User: Which surface of the HEPN domain-containing protein from Segatella does this nanobody cover?

Target: MKNGYVETAANRLYYAAYYAVSALLISYKYEASTHNGVIQMFGKVFLRNNIIDKKYGKTFNQLFSLRLTGDYEDRHILDMETEVLPLVEPAKELIDLVSEMAKKQLKELTL

Starting nanobody: DVQLQASGGGSVQAGGSLRLSCVASQNISSNYIMGWYRQVPGSQRERVALIFGVTINYAGSVEGRFTISRDNAKNSIYLQMNNLKPEDSAVYYCRAVRNEEYWGQGTQVTVSS

Modelled complex:
Amino acid sequence: MKNGYVETAANRLYYAAYYAVSALLISYKYEASTHNGVIQMFGKVFLRNNIIDKKYGKTFNQLFSLRLTGDYEDRHILDMETEVLPLVEPAKELIDLVSEMAKKQLKELTL
Amino acid sequence: DVQLQASGGGSVQAGGSLRLSCVASQNISSNYIMGWYRQVPGSQRERVALIFGVTINYAGSVEGRFTISRDNAKNSIYLQMNNLKPEDSAVYYCRAVRNEEYWGQGTQVTVSS
């Protein structure tokens, strides 16, 4: 039960980032339909070409890893204070950056 | 295949300005990562500026002095270089990336003291 709250928080944080990054990729007309596909395309397009600072790639990978670690069957029990909470602010920064970029790009396409 | 033609280089006194142009052989939509790189002999090419849709990034050494822009109607990108310094002297290359990477031939910029 305590583990359920921590794992739920980690999943929600990851999915918020995942959907924001997916929206960015879609706004630039890239296709990626799997979690690994989104991570790899984000890296190839935005990180490798220095469009987005590589620190945001580290944040995204850390969030993805928390999601996997929260899997009941191969468990490392997540600690809210040491593993999840330190990623909240970096995740917000990633989400804000990526969402703003996607919104601006979508306005360019419609006009 | 995208073919890129860079032009606009030349010699200028420190503090001067130049405008580089890069024309593509086909439509360089907002889906292409476009940019300018420069190279001094014996060194690796370094990024100067990138444009990808509405997103623009500059190298720290040129921020505030250089401006990248895009004209989709002319299939072109530009680099306006103001307040030029001798350390800006290099061959400037334009680059286009979508699925493949394409480079222009380069144009020489020389800034004298």
């Amino acid at each position: 039960m305590k583990n359920g709250y921590v794992e739920t928080a980690a999943n929600r944080l990851y999915y918020a980032a995942y959907y924001a990054v997916s929206a960015l990729l879609i706004s630039y007309k890239y296709e990626a339909s799997t979690h690994n596909g989104v991570i790899q395309m984000f890296g190839k397009v935005f990180l490798r070409n220095n469009i987005i600072d590589k620190k945001y790639g580290k944040t995204f990978n850390q969030l993805f890893s928390l999601r996997l670690t929260g899997d009941y069957e191969d468990r490392h029990i997540l600690d809210m204070e040491t593993e999840v909470l330190p990623l909240v602010e970096p995740a917000k920064e990633l989400i804000d950056l990526v969402s703003e970029m996607a919104k601006k790009q979508l306005k360019e396409l419609t006009l | 295949d995208v073919q890129l033609q860079a032009s606009g280089g030349g010699s200028v006194q420190a503090g001067g300005s130049l405008r580089l142009s890069c024309v593509a052989s086909q439509n360089i939509s907002s889906n292409y990562i476009m940019g300018w790189y420069r190279q001094v002999p014996g060194s690796q090419r370094e990024r100067v500026a990138l444009i990808f849709g509405v997103t623009i990034n500059y190298a720290g050494s040129v921020e505030g002095r250089f401006t990248i822009s895009r004209d989709n109607a002319k299939n072109s990108i530009y680099l306006q270089m103001n307040n030029l310094k001798p350390e800006d002297s290099a061959v400037y290359y334009c680059r286009a990336v979508r699925n493949e990477e394409y480079w222009g031939q380069g144009t020489q910029v020389t800034v004298s003291s």

Model: It covers a patch of helices and loops. The target's Tyr28, Val45, Phe46 and Ile51 form a largely hydrophobic area, bordered by Lys29, Tyr30, Asn49 and Asn50, while a helix contributes Met101, Lys104, Gln105 and Glu108. Numbering is sequential along each chain, with no antibody scheme. The structures and all effects on binding are computed predictions, not measurements. Each trial is compared with the parent, the best design so far.

User: What does N31G do in CDR1?

Model: It is predicted to leave the complex about as stable as before, so the parent stays. The binder's Asn31 only grazes the target's Tyr28, Lys29 and Tyr30, which suggests there is little to lose. The glycine variant's placement is uncertain, however.

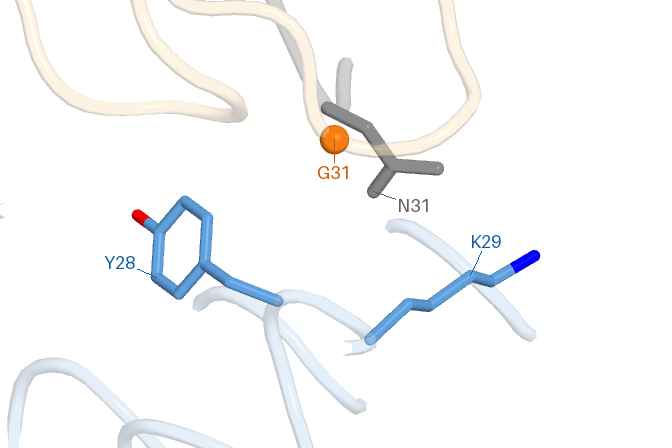
N31G beside target Tyr28 and Lys29, with the old side chain gray, the new one orange and target residues blue. Dashes in these pictures mark polar contacts in a single prediction; the text goes by what most predictions agree on, which may be fewer bonds.

User: And G53Y, in CDR2?

Model: Predicted stability hardly changes, and the mutation is not kept. Tyrosine rests against the target's Tyr28 and Gln105, which glycine only brushes, and binder Arg47 gains a hydrogen bond to the target's Asn50 backbone. But binder Phe52 loses its hydrogen bond to target Tyr28, and binder Arg98 loses those to Tyr28 and Lys29. Gains and losses may cancel.

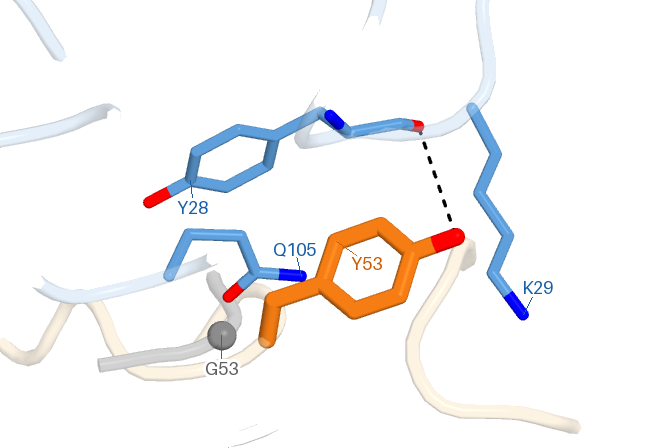
G53Y with target Tyr28, Lys29 and Gln105.

User: What happens with F52A?

Model: It is predicted to destabilize the complex. The binder's Phe52, in CDR2, lies against the target's Tyr28, Val45, Phe46 and Ile51, and its backbone hydrogen-bonds to Tyr28. The variant cannot be placed reliably, but a methyl group probably leaves most of that hydrophobic area uncovered.

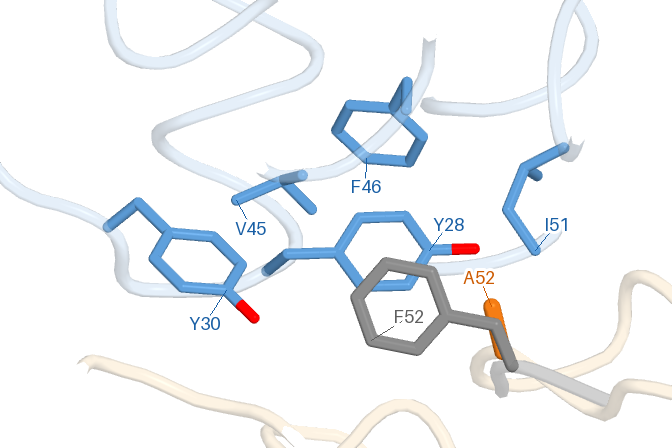
F52A with target Tyr28, Val45, Phe46 and Ile51.

User: How does G53D fare?

Model: The prediction is a less stable complex. Aspartate replaces a glycine lying close to the target's Tyr28 and Gln105, and no dependable pose emerges. Since tyrosine is tolerated here, the charge is a likelier problem than the size.

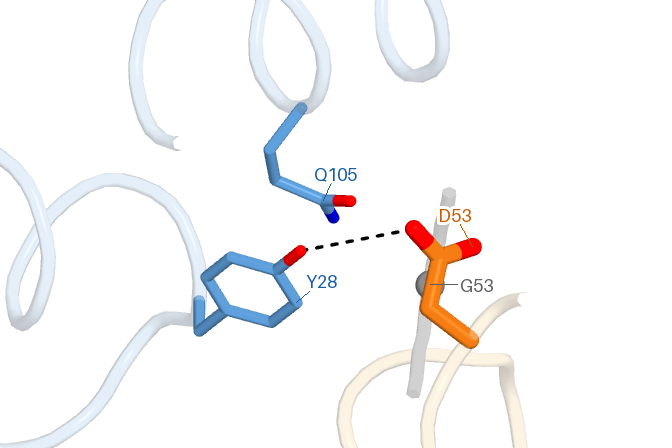
G53D with target Tyr28 and Gln105.

User: What about T55V, also in CDR2?

Model: This is predicted to stabilize the complex, and it becomes the parent. Threonine hydrogen-bonds to the target's Tyr28 and touches Met101, whereas valine leans on Ile51. Framework Arg47 of the binder gains a hydrogen bond to the target's Asn49 backbone, while binder Asn57 loses one to the Ile51 backbone. Trading a hydroxyl for a methyl plausibly suits the edge of a hydrophobic area.

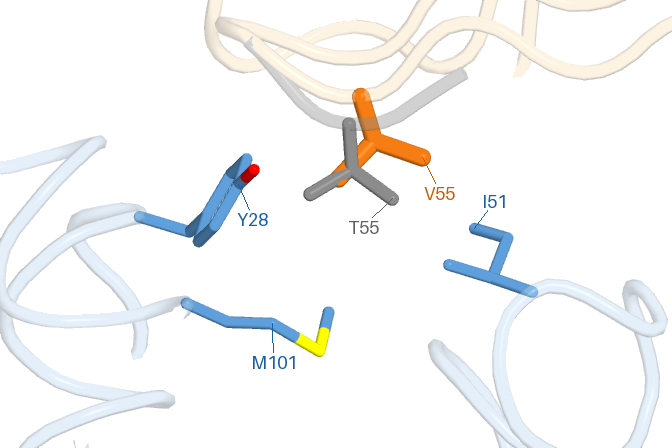
T55V with target Tyr28, Ile51 and Met101.

User: What does V54P do next door?

Model: It too is predicted to stabilize the complex, and joins T55V in the parent. Valine contacts the target's Lys104, Gln105 and Glu108, with a backbone hydrogen bond to Gln105. Proline retains only the side-chain contacts with Lys104 and Gln105, but binder Ser30 now hydrogen-bonds to Gln105 and touches Glu108. Proline restricts the backbone, so it may hold CDR2 in a shape that fits this helix.

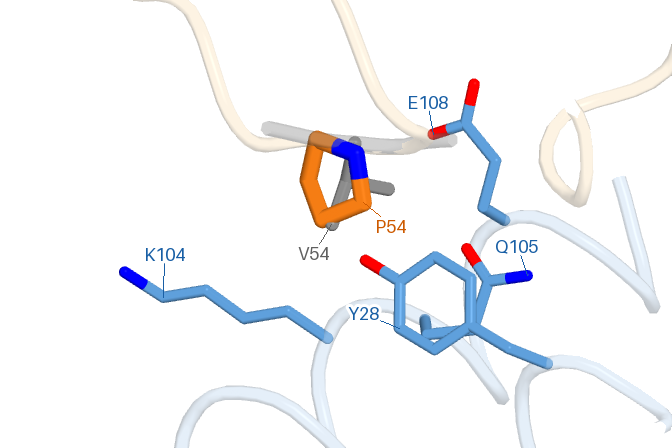
V54P with target Lys104, Gln105 and Glu108.

User: And S30Y, in CDR1?

Model: A large destabilization is predicted. The binder's small Ser30 hydrogen-bonds to target Gln105 and sits against Glu108. The tyrosine variant has no trustworthy pose, but its ring may be too bulky so near the helix.

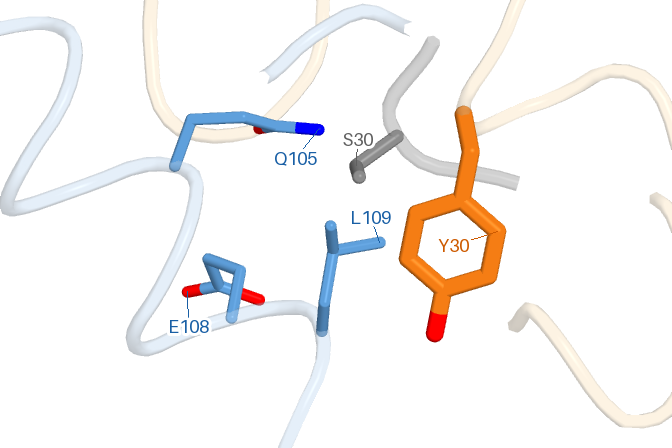
S30Y with target Gln105, Glu108 and Leu109.

User: What is the effect of F52S?

Model: It is predicted to destabilize the complex sharply, and the pose becomes uncertain. A small polar side chain presumably cannot replace the ring's contacts with the target's Tyr28, Val45, Phe46 and Ile51.

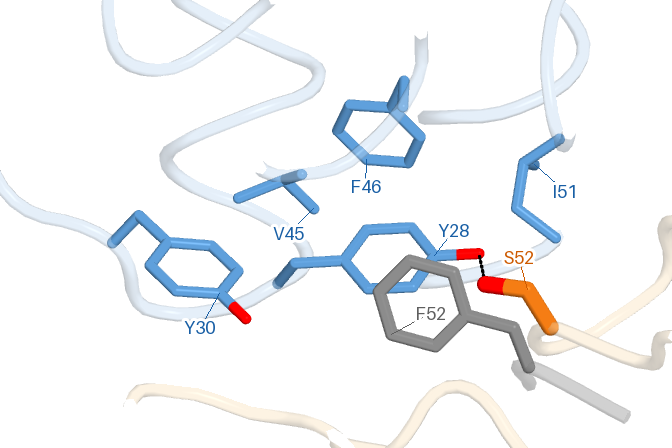
F52S with target Tyr28, Val45, Phe46 and Ile51.

User: How about I33L, in CDR1?

Model: The complex is predicted to be much less stable. In this parent, binder Ile33 touches the target's Asn49, and leucine reaches both Asn49 and Ile51. Binder Asn99 gains a backbone hydrogen bond to target Lys44, while binder Asn31 loses contact with target Lys29. These contacts do not explain so large a loss, though leucine's different branching may shift the loop.

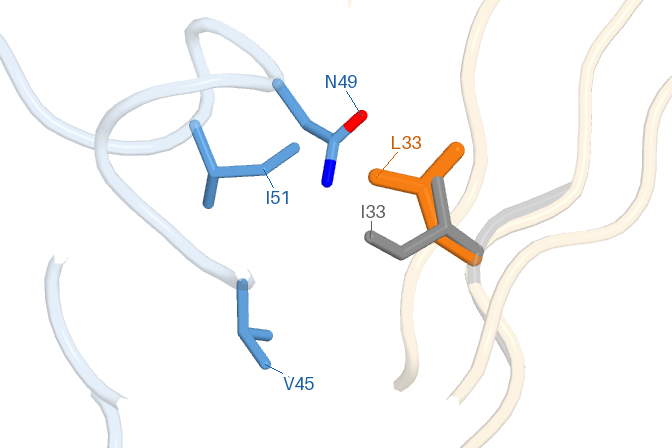
I33L with target Val45, Asn49 and Ile51.

User: What does N31I do?

Model: It is predicted to stabilize the complex greatly, and is carried forward with T55V and V54P. Asparagine touches only the target's Lys29 in this parent, while isoleucine lies against both Lys29 and Tyr28. A hydrophobic side chain probably suits the tyrosine ring and the hydrocarbon stem of the lysine. That fits the glycine trial, in which removing asparagine appears to cost little.

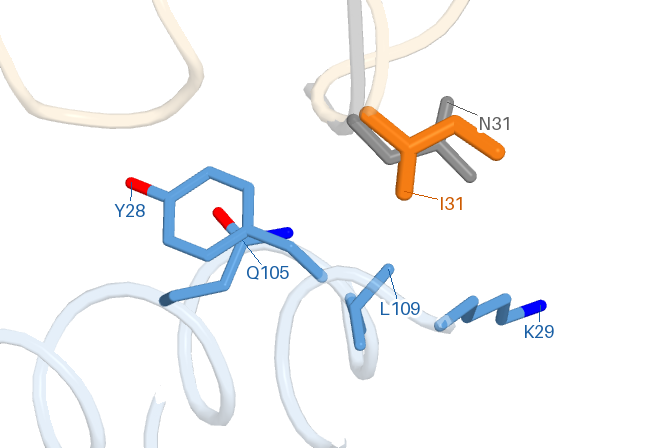
N31I with target Tyr28 and Lys29.

User: What about R98V, in CDR3?

Model: Predicted stability falls steeply. The binder's Arg98 hydrogen-bonds to the backbone of the target's Tyr28 and Lys29 and rests along Tyr30. Valine is short and has no side-chain donor, so it loses those bonds and only skims Tyr30.

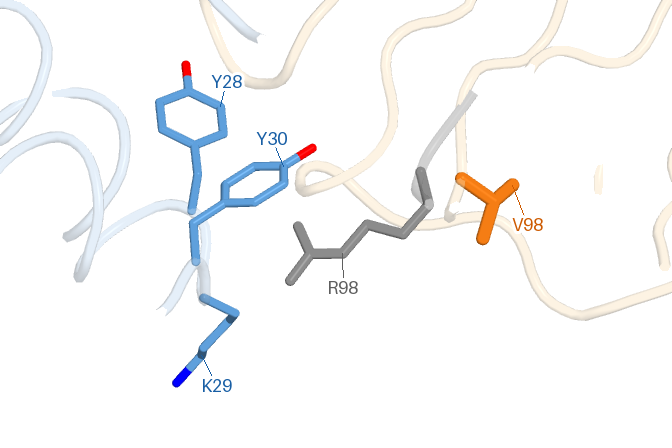
R98V with target Tyr28, Lys29 and Tyr30.

User: How does F52L compare with the parent?

Model: It is predicted to destabilize the complex severely. Leucine is hydrophobic but lacks the flat ring that meets the target's Tyr28, Val45, Phe46 and Ile51. Its placement is unreliable, but the outcome suggests that hydrophobicity alone is not enough.

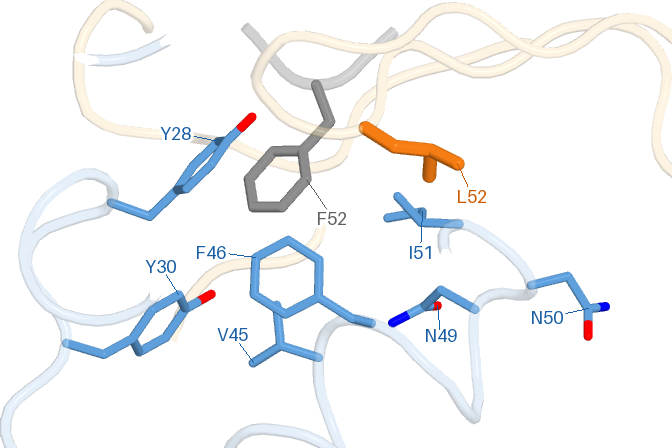
F52L, laid onto the parent's pose, with target Tyr28, Val45, Phe46 and Ile51.

User: And F52W?

Model: Here too a large destabilization is predicted. Tryptophan keeps the backbone hydrogen bond to target Tyr28 and all of phenylalanine's contacts, and adds target Tyr30. The contacts therefore do not account for the loss; the larger ring system may strain the fit.

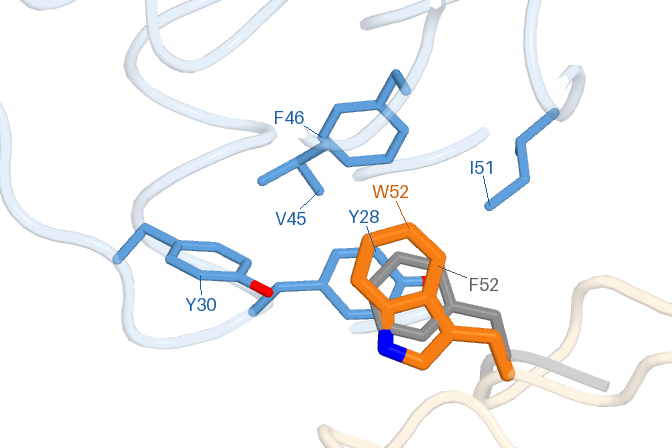
F52W with target Tyr28, Tyr30, Val45, Phe46 and Ile51.

User: What happens with I33V?

Model: It is predicted to destabilize the complex. Binder Ile33 now touches the target's Asn49 and Ile51, and valine, one carbon smaller, keeps only Ile51. Together with the leucine trial, this suggests that both length and branching matter.

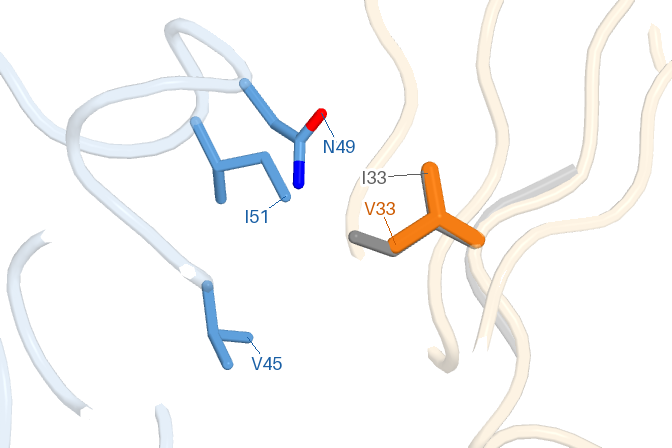
I33V with target Val45, Asn49 and Ile51.

User: What does F52H do?

Model: The modelled complex is far less stable. Histidine preserves the backbone hydrogen bond to target Tyr28 and the contacts with Tyr28, Phe46 and Ile51, but loses Val45. Its smaller, more polar ring is probably a poor match for this hydrophobic area.

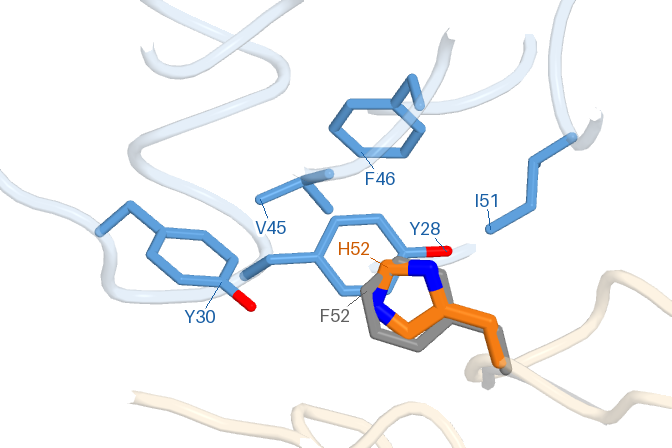
F52H with target Tyr28, Val45, Phe46 and Ile51.

User: What if P54V puts the original valine back?

Model: That is predicted to destabilize the complex strongly. In the current parent, proline contacts the target's Lys104, Gln105 and Glu108, while valine misses Gln105. The result agrees with the earlier gain from proline, and loop rigidity may matter as well as the lost contact.

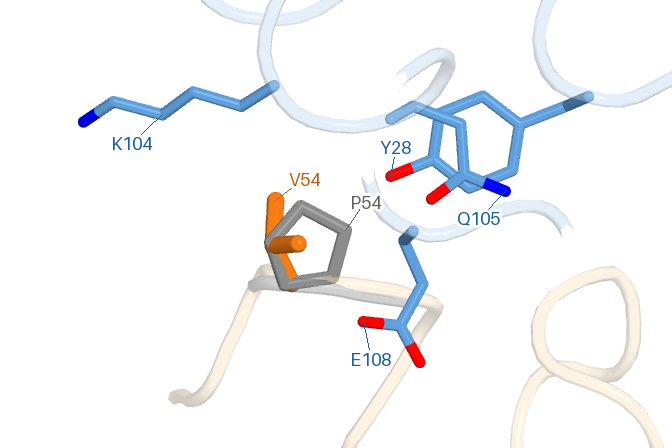
P54V with target Lys104, Gln105 and Glu108.

User: How does R98I fare?

Model: A loss of stability is predicted. Isoleucine makes no lasting contact with the target, giving up arginine's hydrogen bonds to the Tyr28 and Lys29 backbone and its contact with Tyr30. Binder Arg95 gains a hydrogen bond to target Asn49, which may soften the loss.

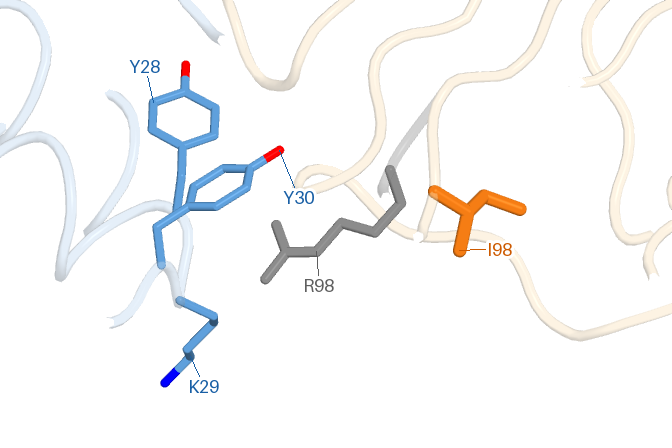
R98I with target Tyr28, Lys29 and Tyr30.

User: And R98L?

Model: It is predicted to destabilize the complex by a wide margin. Leucine only brushes the target's Tyr30 and cannot hydrogen-bond to the Tyr28 and Lys29 backbone as arginine does. All three hydrophobic replacements point to a need for arginine's reach and donor groups.

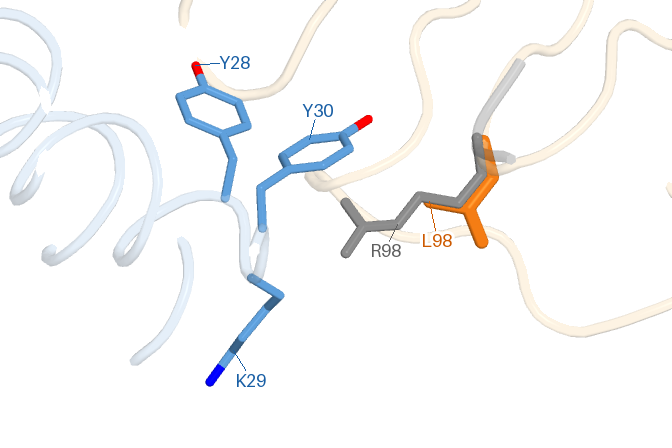
R98L with target Tyr28, Lys29 and Tyr30.

User: What about L50Y, in CDR2?

Model: The complex is predicted to be destabilized, so the parent stays. Tyrosine keeps leucine's contact with target Ile51 and adds a hydrogen bond to the target's Asn50 backbone, but binder Arg47 loses its bond to the Asn49 backbone. The bulkier ring may disturb this edge of the interface.

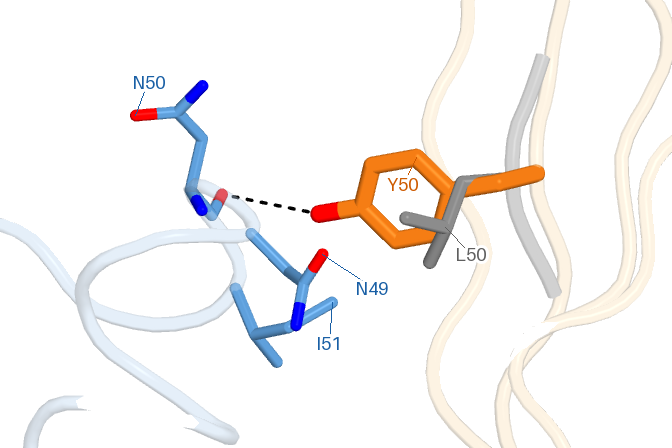
L50Y with target Asn49, Asn50 and Ile51.

User: Which design is best overall?

Model: The one carrying N31I+V54P+T55V. It is predicted to form a much more stable complex than the starting nanobody, and its modelled interface is confident.

Its sequence: DVQLQASGGGSVQAGGSLRLSCVASQNISSIYIMGWYRQVPGSQRERVALIFGPVINYAGSVEGRFTISRDNAKNSIYLQMNNLKPEDSAVYYCRAVRNEEYWGQGTQVTVSS

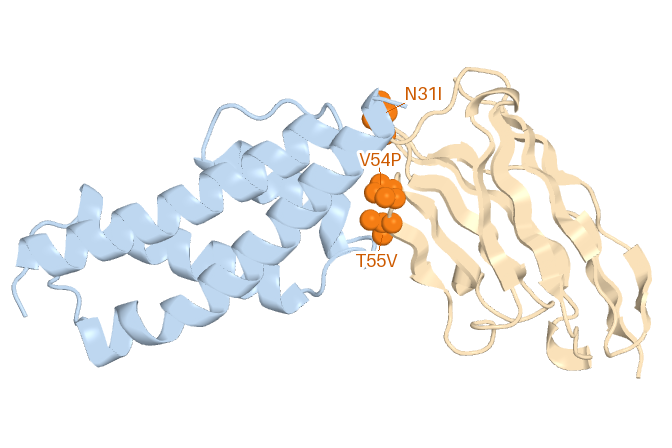
The whole final complex, with the target pale blue, the binder pale orange and side chains that differ from the start as orange spheres.

User: So what does this target want from a binder?

Model: The predictions favor phenylalanine at binder position 52, covering the target's Tyr28, Val45, Phe46 and Ile51. Every smaller, larger or more polar replacement tried does worse. Around it they favor closely fitted hydrophobic side chains: binder Ile31 against target Tyr28 and Lys29, binder Ile33 against target Asn49 and Ile51, and binder Leu50 and Val55 against target Ile51.

Along the target's Lys104, Gln105 and Glu108, they favor proline at binder position 54, with the small binder Ser30 hydrogen-bonding to Gln105. Exposed target backbone appears to call for long donors: binder Arg98 reaches Tyr28 and Lys29, and binder Arg47, which is never varied, reaches Asn49.

On the binder, the predictions argue against tyrosine at 30 or 50, aspartate at 53, leucine or valine at 33, and aliphatic replacements at 98. Extra contacts alone are a poor guide, since I33L and F52W both add some and are still predicted to destabilize the complex greatly.